User: The target is a Suppressor of fused-like domain-containing protein from Ruminococcus sp.: MMTKQEQQMLERTRKVLNTQLISHTYFSNEQTKETGVDILFARDCPGNRLLTCTTLGLINYDIGFKNGDKDIRIELVGVSMIKGDLETADLIARILSTAAFGIMENHFPCGLGTVFPDILSGYLPNDDMKHIVFINPPPFWKEKFGAVQLEDFTLTWLCVQPISDAELAFLKEKGLKALLDLFVEKNINMFDLNRKSIL

The starting design is an 87-residue minibinder: MRRFASRSKEALFRRLRRVARRLIGGDDDDEPGAMSLLLAIYQRLVFDDDDDDDDDDIREFRRRLRNVRNLDEFVRVIMRFLRRNRR

How does it sit?

Advisor: The binder's second helix lies across the target's P138, P139 and F140 loop and its M190 and F191, reaching the target helix that bears L180 and V184. The binder's first helix also meets that helix, while the region around its fourth pairs with target backbone at P139 and K144. All structures and outcomes here come from computation, with no assay behind them.

User: What happens with Y to M at position 42 and N to Y at position 70 of the binder?

Advisor: Y42 rests on target P138 and P139, and N70 on target K142. Predicted affinity decreases, and the model finds no reliable pose. Aromatic rings stack well on prolines, so losing the tyrosine may matter, though neither substitution is tested alone.

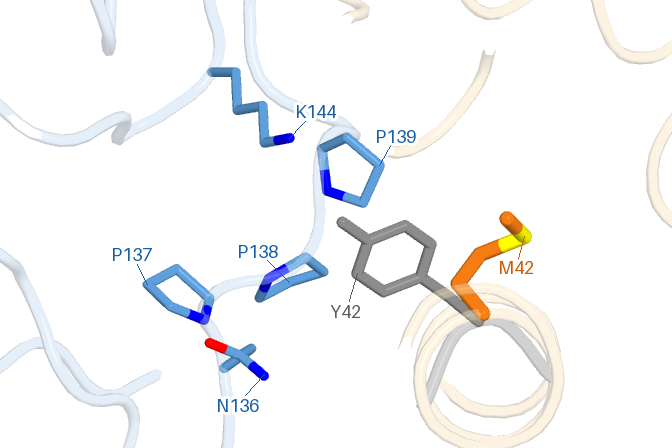
Y to M at position 42 (old side chain gray, new orange), with target N136 to P139 and K144 in blue. Dashes in these pictures mark polar contacts in a single prediction; the text counts only contacts that most of the models share.

User: And D to N at position 29 with S to I at position 36?

Advisor: D29 forms a salt bridge with target R49, and S36 hydrogen-bonds to target backbone at I188 and M190. The modelled interaction gets much weaker, with no dependable placement. Asparagine lacks the charge and isoleucine the hydroxyl; either loss could be responsible.

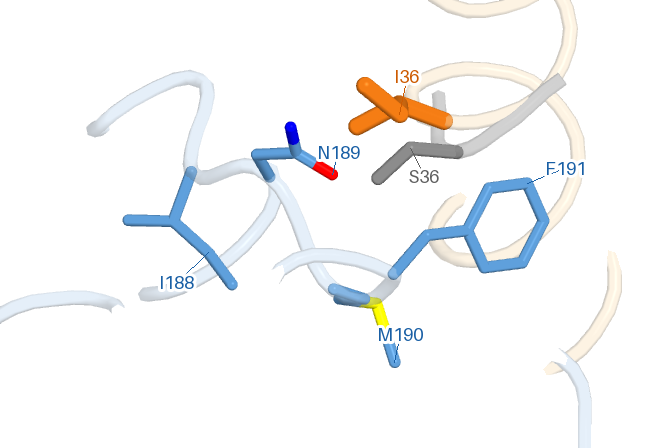
S to I at position 36, with target I188 to F191.

User: How about L to I at position 39 and R to Q at position 44?

Advisor: L39 sits against target P138, M190 and F191, while R44 pairs with target D181. This design is less likely to bind, by the model, and its pose is uncertain. Isoleucine's early branch may fit poorly, and glutamine cannot form the salt bridge.

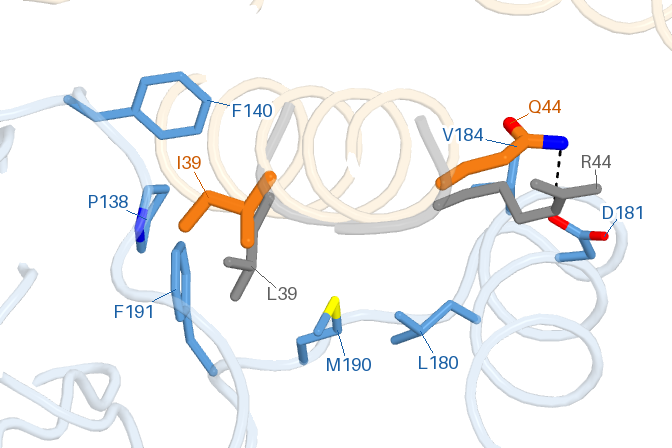
L to I at position 39 and R to Q at position 44, with target residues including P138, D181 and F191.

User: Next is E to R at position 31, I to L at position 41 and F to Y at position 47.

Advisor: On the target, E31 meets G47 and N48, I41 meets V184, and F47 meets L176. Predicted affinity is essentially unchanged, so the start remains the template. R31 only grazes the target, L41 keeps V184, and Y47 adds target L112 and K177. Gains and losses may cancel.

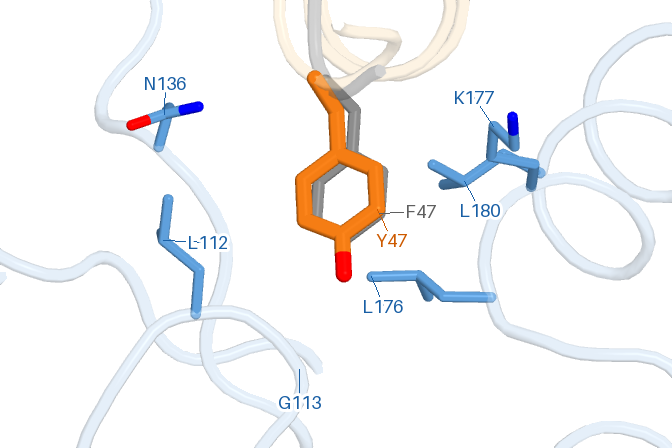
F to Y at position 47, with target residues including L112, L176 and K177.

User: What about L to I at position 12, V to L at position 46 and R to D at position 69?

Advisor: L12 has no consistent contact, V46 brushes target N136, and R69 bonds backbone to backbone with target K144. The trio is predicted to stabilize the complex and becomes the template. I12 reaches target V184, L46 settles on N136, and D69 keeps the backbone bond. The added packing may help.

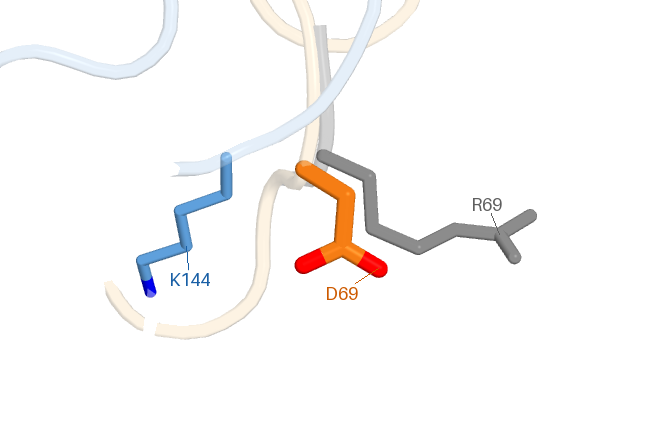
R to D at position 69, with target K144.

User: From there, R to E at position 44 and D to S at position 69?

Advisor: R44 pairs with target D181 but lies near the positive K177; D69 holds target K144's backbone. The modelled interaction gets weaker. S69 retains that bond, while E44 pairs with K177 and faces a like charge at D181. The pairing with D181 may be the more valuable one.

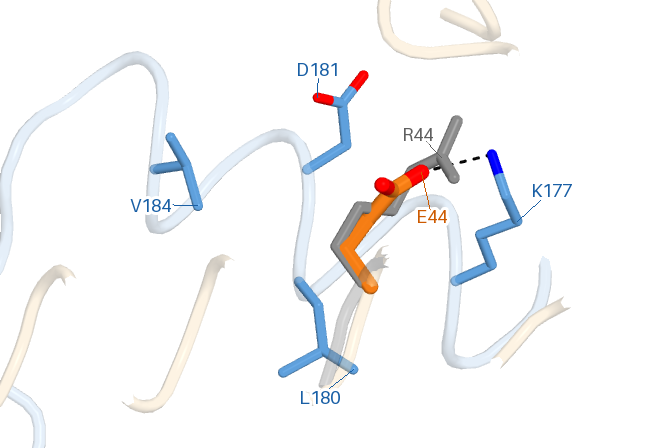
R to E at position 44, with target K177, L180, D181 and V184.

User: And S to Q at position 36 plus Y to L at position 42?

Advisor: S36 bonds to target backbone, and Y42 covers target P138 and P139. Predicted affinity decreases sharply, leaving no trustworthy pose. Glutamine can hydrogen-bond but may be too long here, and leucine offers the prolines no ring.

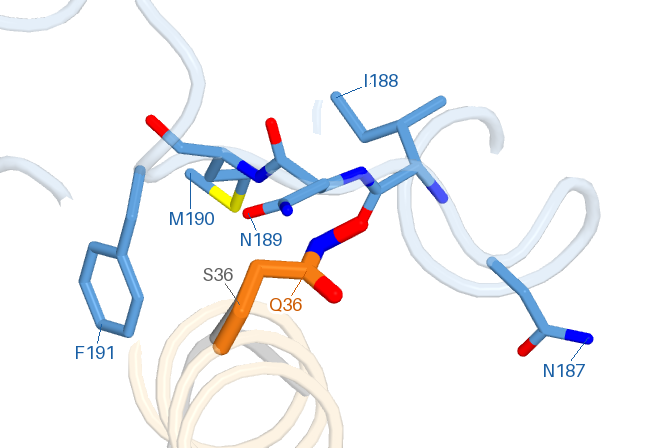
S to Q at position 36, with target N187 to F191.

User: What do F to Y at position 4 and G to R at position 33 do?

Advisor: F4 makes no lasting contact, and G33 scarcely reaches target N189. Predicted affinity increases, making this the template. Y4 touches target A178, while R33 lies along N189 and hydrogen-bonds to target backbone at N187 and I188. Arginine's reach plausibly helps, though the substitutions share the credit.

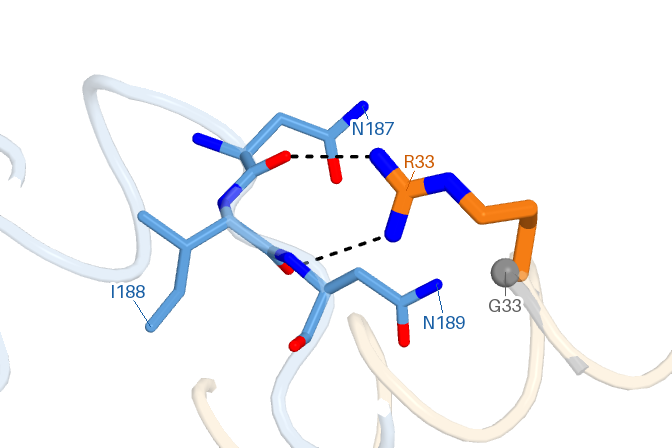
G to R at position 33, with target N187, I188 and N189.

User: Now A to V at position 11, L to R at position 37 and D to V at position 48?

Advisor: On the target, A11 skims V184, L37 rests on N187, and D48 skims K177. These are predicted to destabilize the complex. V11 remains marginal, R37 gains a hydrogen bond to N187, and V48 loses contact. The contacts offer no clear explanation.

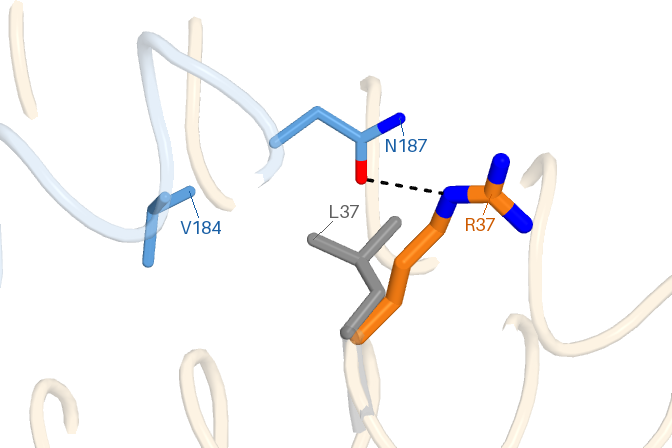
L to R at position 37, with target V184 and N187.

User: How do F to K at position 13 and Q to A at position 43 fare?

Advisor: F13 is off the interface; Q43 touches target I135 and L180 and bonds to N136's backbone. The design is more likely to bind, by the model, and becomes the template. K13 stays clear, and A43 keeps I135 and L180 without the bond. A small nonpolar residue may suit those greasy neighbours.

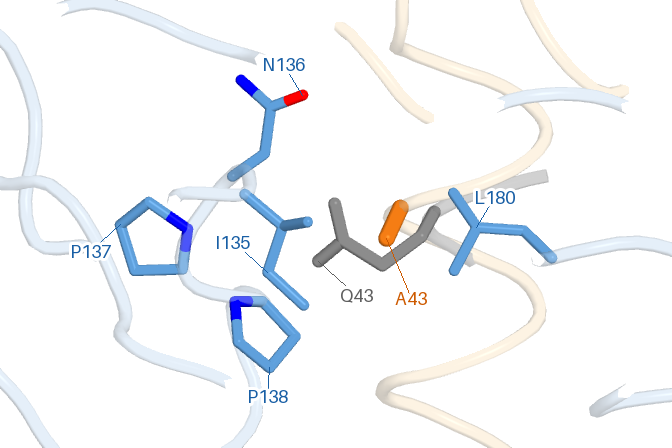
Q to A at position 43, with target I135 to P138 and L180.

User: And A to I at position 11 with L to I at position 37?

Advisor: In this template, A11 touches target E185 and L37 target N187. The modelled interaction gets stronger, so both carry forward. I11 spans target V184 and E185, while I37 draws back from N187. Isoleucine at 11 may reach surface that valine only brushed.

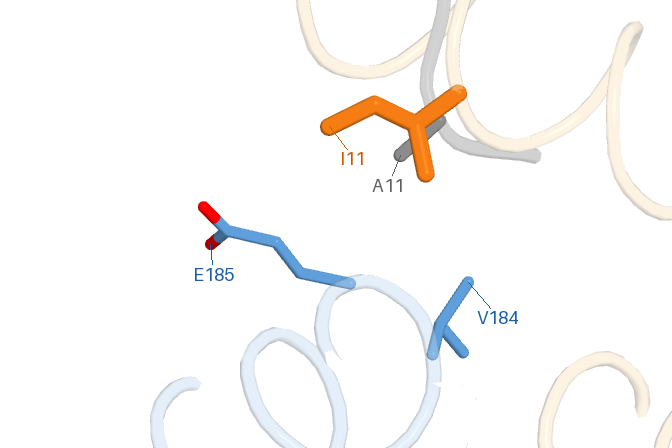
A to I at position 11, with target V184 and E185.

User: What about D to Q at position 51 and D to Y at position 69?

Advisor: D51 pairs with target K177, and D69 with target K144's backbone. Predicted affinity holds steady, and the template stays. Q51 lets go, but the binder's D52 takes over the salt bridge, perhaps compensating. Y69 keeps the backbone bond and adds hydrogen bonds to target R12 and E143.

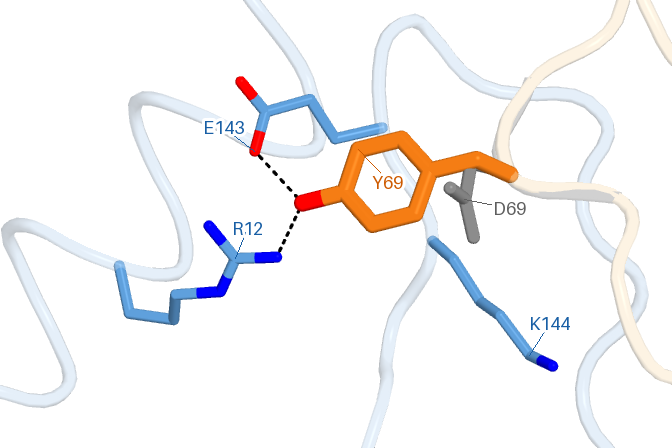
D to Y at position 69, with target R12, E143 and K144.

User: Then R to L at position 33, I to L at position 41 and R to K at position 66?

Advisor: R33 hydrogen-bonds to target N187 and I188, I41 touches target V184, and R66 makes a backbone bond with target K144. Predicted affinity decreases. L41 and K66 preserve their contacts, whereas L33 keeps only packing on target N189, making its lost hydrogen bonds the likeliest cause.

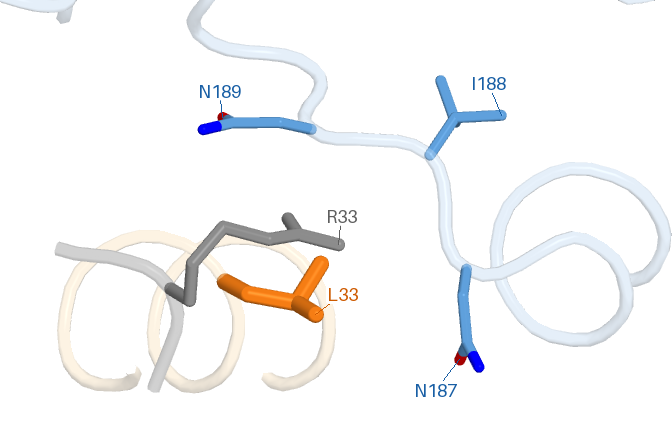
R to L at position 33, with target N187, I188 and N189.

User: Consider R to N at position 15, R to D at position 44 and D to Y at position 69.

Advisor: R15 bonds to target backbone at V184 and E185, R44 pairs with target D181, and D69 holds target K144. The design is far less likely to bind, by the model, which cannot place it reliably. Y69 was tolerated earlier, so suspicion falls on the lost arginines: asparagine is short, and aspartate would repel D181.

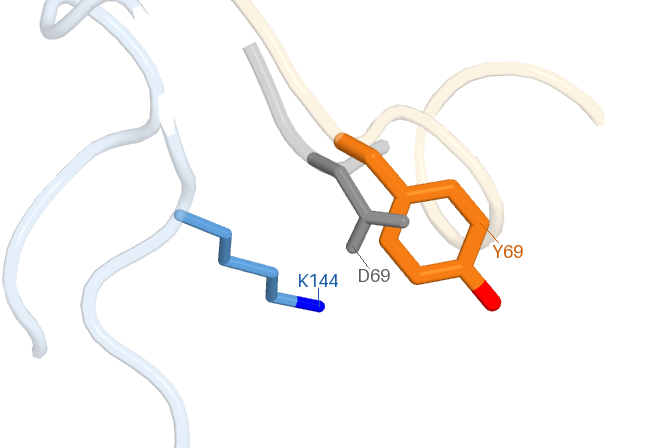
D to Y at position 69, with target K144.

User: What of S to W at position 36, A to W at position 40 and F to L at position 47?

Advisor: S36 and A40 both sit against target M190; F47 touches target L112, L176 and K177. These are predicted to destabilize the complex greatly, and no convincing pose emerges. Two tryptophans probably overcrowd the space that serine and alanine occupied.

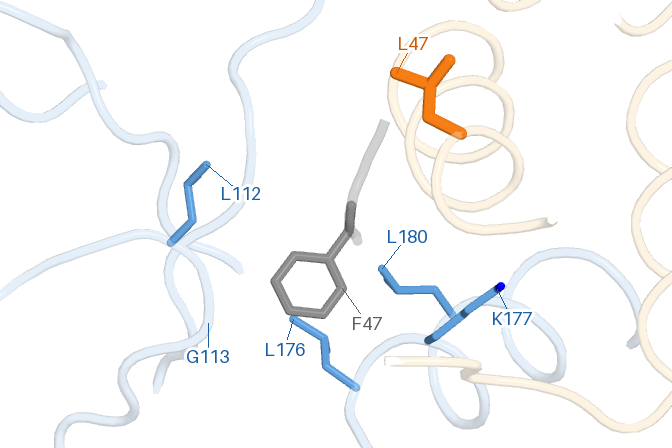
F to L at position 47, laid onto the template's pose, with target residues including L112, L176 and K177.

User: And R to E at position 18, F to A at position 47 and L to Y at position 71?

Advisor: R18 has no regular partner, F47 lies by target L176, and L71 touches target F140, with backbone bonds to P139 and W141. The modelled interaction gets stronger, giving a new template. E18 hydrogen-bonds to target N187, A47 nearly leaves the interface, and Y71 keeps F140 and W141. The new bond may help, and the ring at 47 appears dispensable.

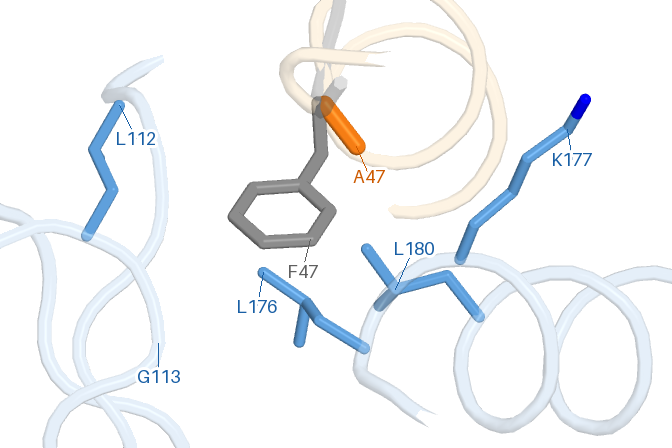
F to A at position 47, with target residues including L176, K177 and L180.

User: How about L to H at position 39 and N to E at position 67?

Advisor: L39 nestles among target I135, P138, M190 and F191; N67 has no stable contact. Predicted affinity stays about level, so the template stands. H39 keeps those partners and adds target F140, while E67 remains unengaged. A flat ring seems to fit this pocket too.

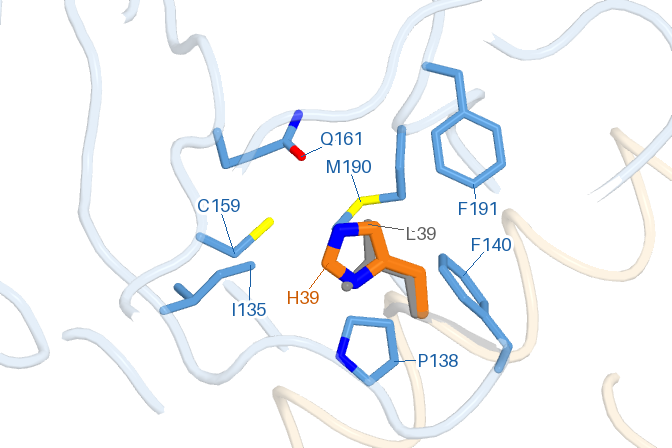
L to H at position 39, with target residues including I135, P138, F140 and F191.

User: Which design is best overall?

Advisor: The template that gained E18, A47 and Y71, with predicted affinity far above the start: MRRYASRSKEIIKRRLREVARRLIGGDDDDEPRAMSILLAIYARLLADDDDDDDDDDIREFRRRLRNVDNYDEFVRVIMRFLRRNRR

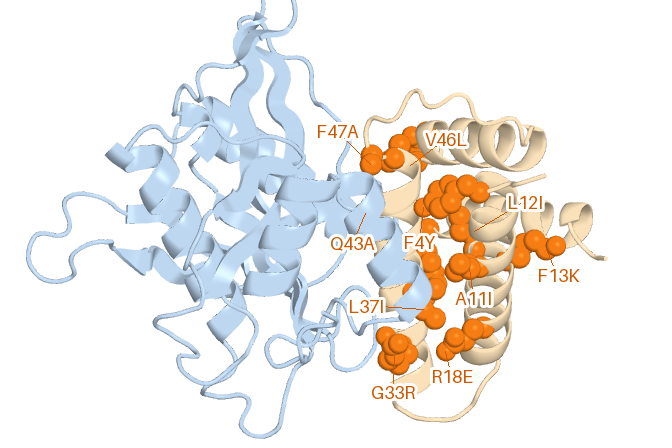
The final complex, target pale blue and binder pale orange, with side chains that differ from the start as orange spheres.

User: So what does this target want from a binder?

Advisor: The predictions favor a helix presenting M35 and leucine or histidine at 39 to the target's nonpolar patch around F140 and F191, with Y42 on its prolines. They favor small residues alongside: serine at 36 to bond with target backbone, and alanine at 40 and 43. Arginines at 15 and 33 reach target backbone, R44 pairs with target D181, and I11 covers target V184. Position 69 binds mainly through its backbone.

They disfavor bulk at 36, an acid at 44, and losing Y42 or those arginines. Since substitutions always come in groups here, each preference remains an inference.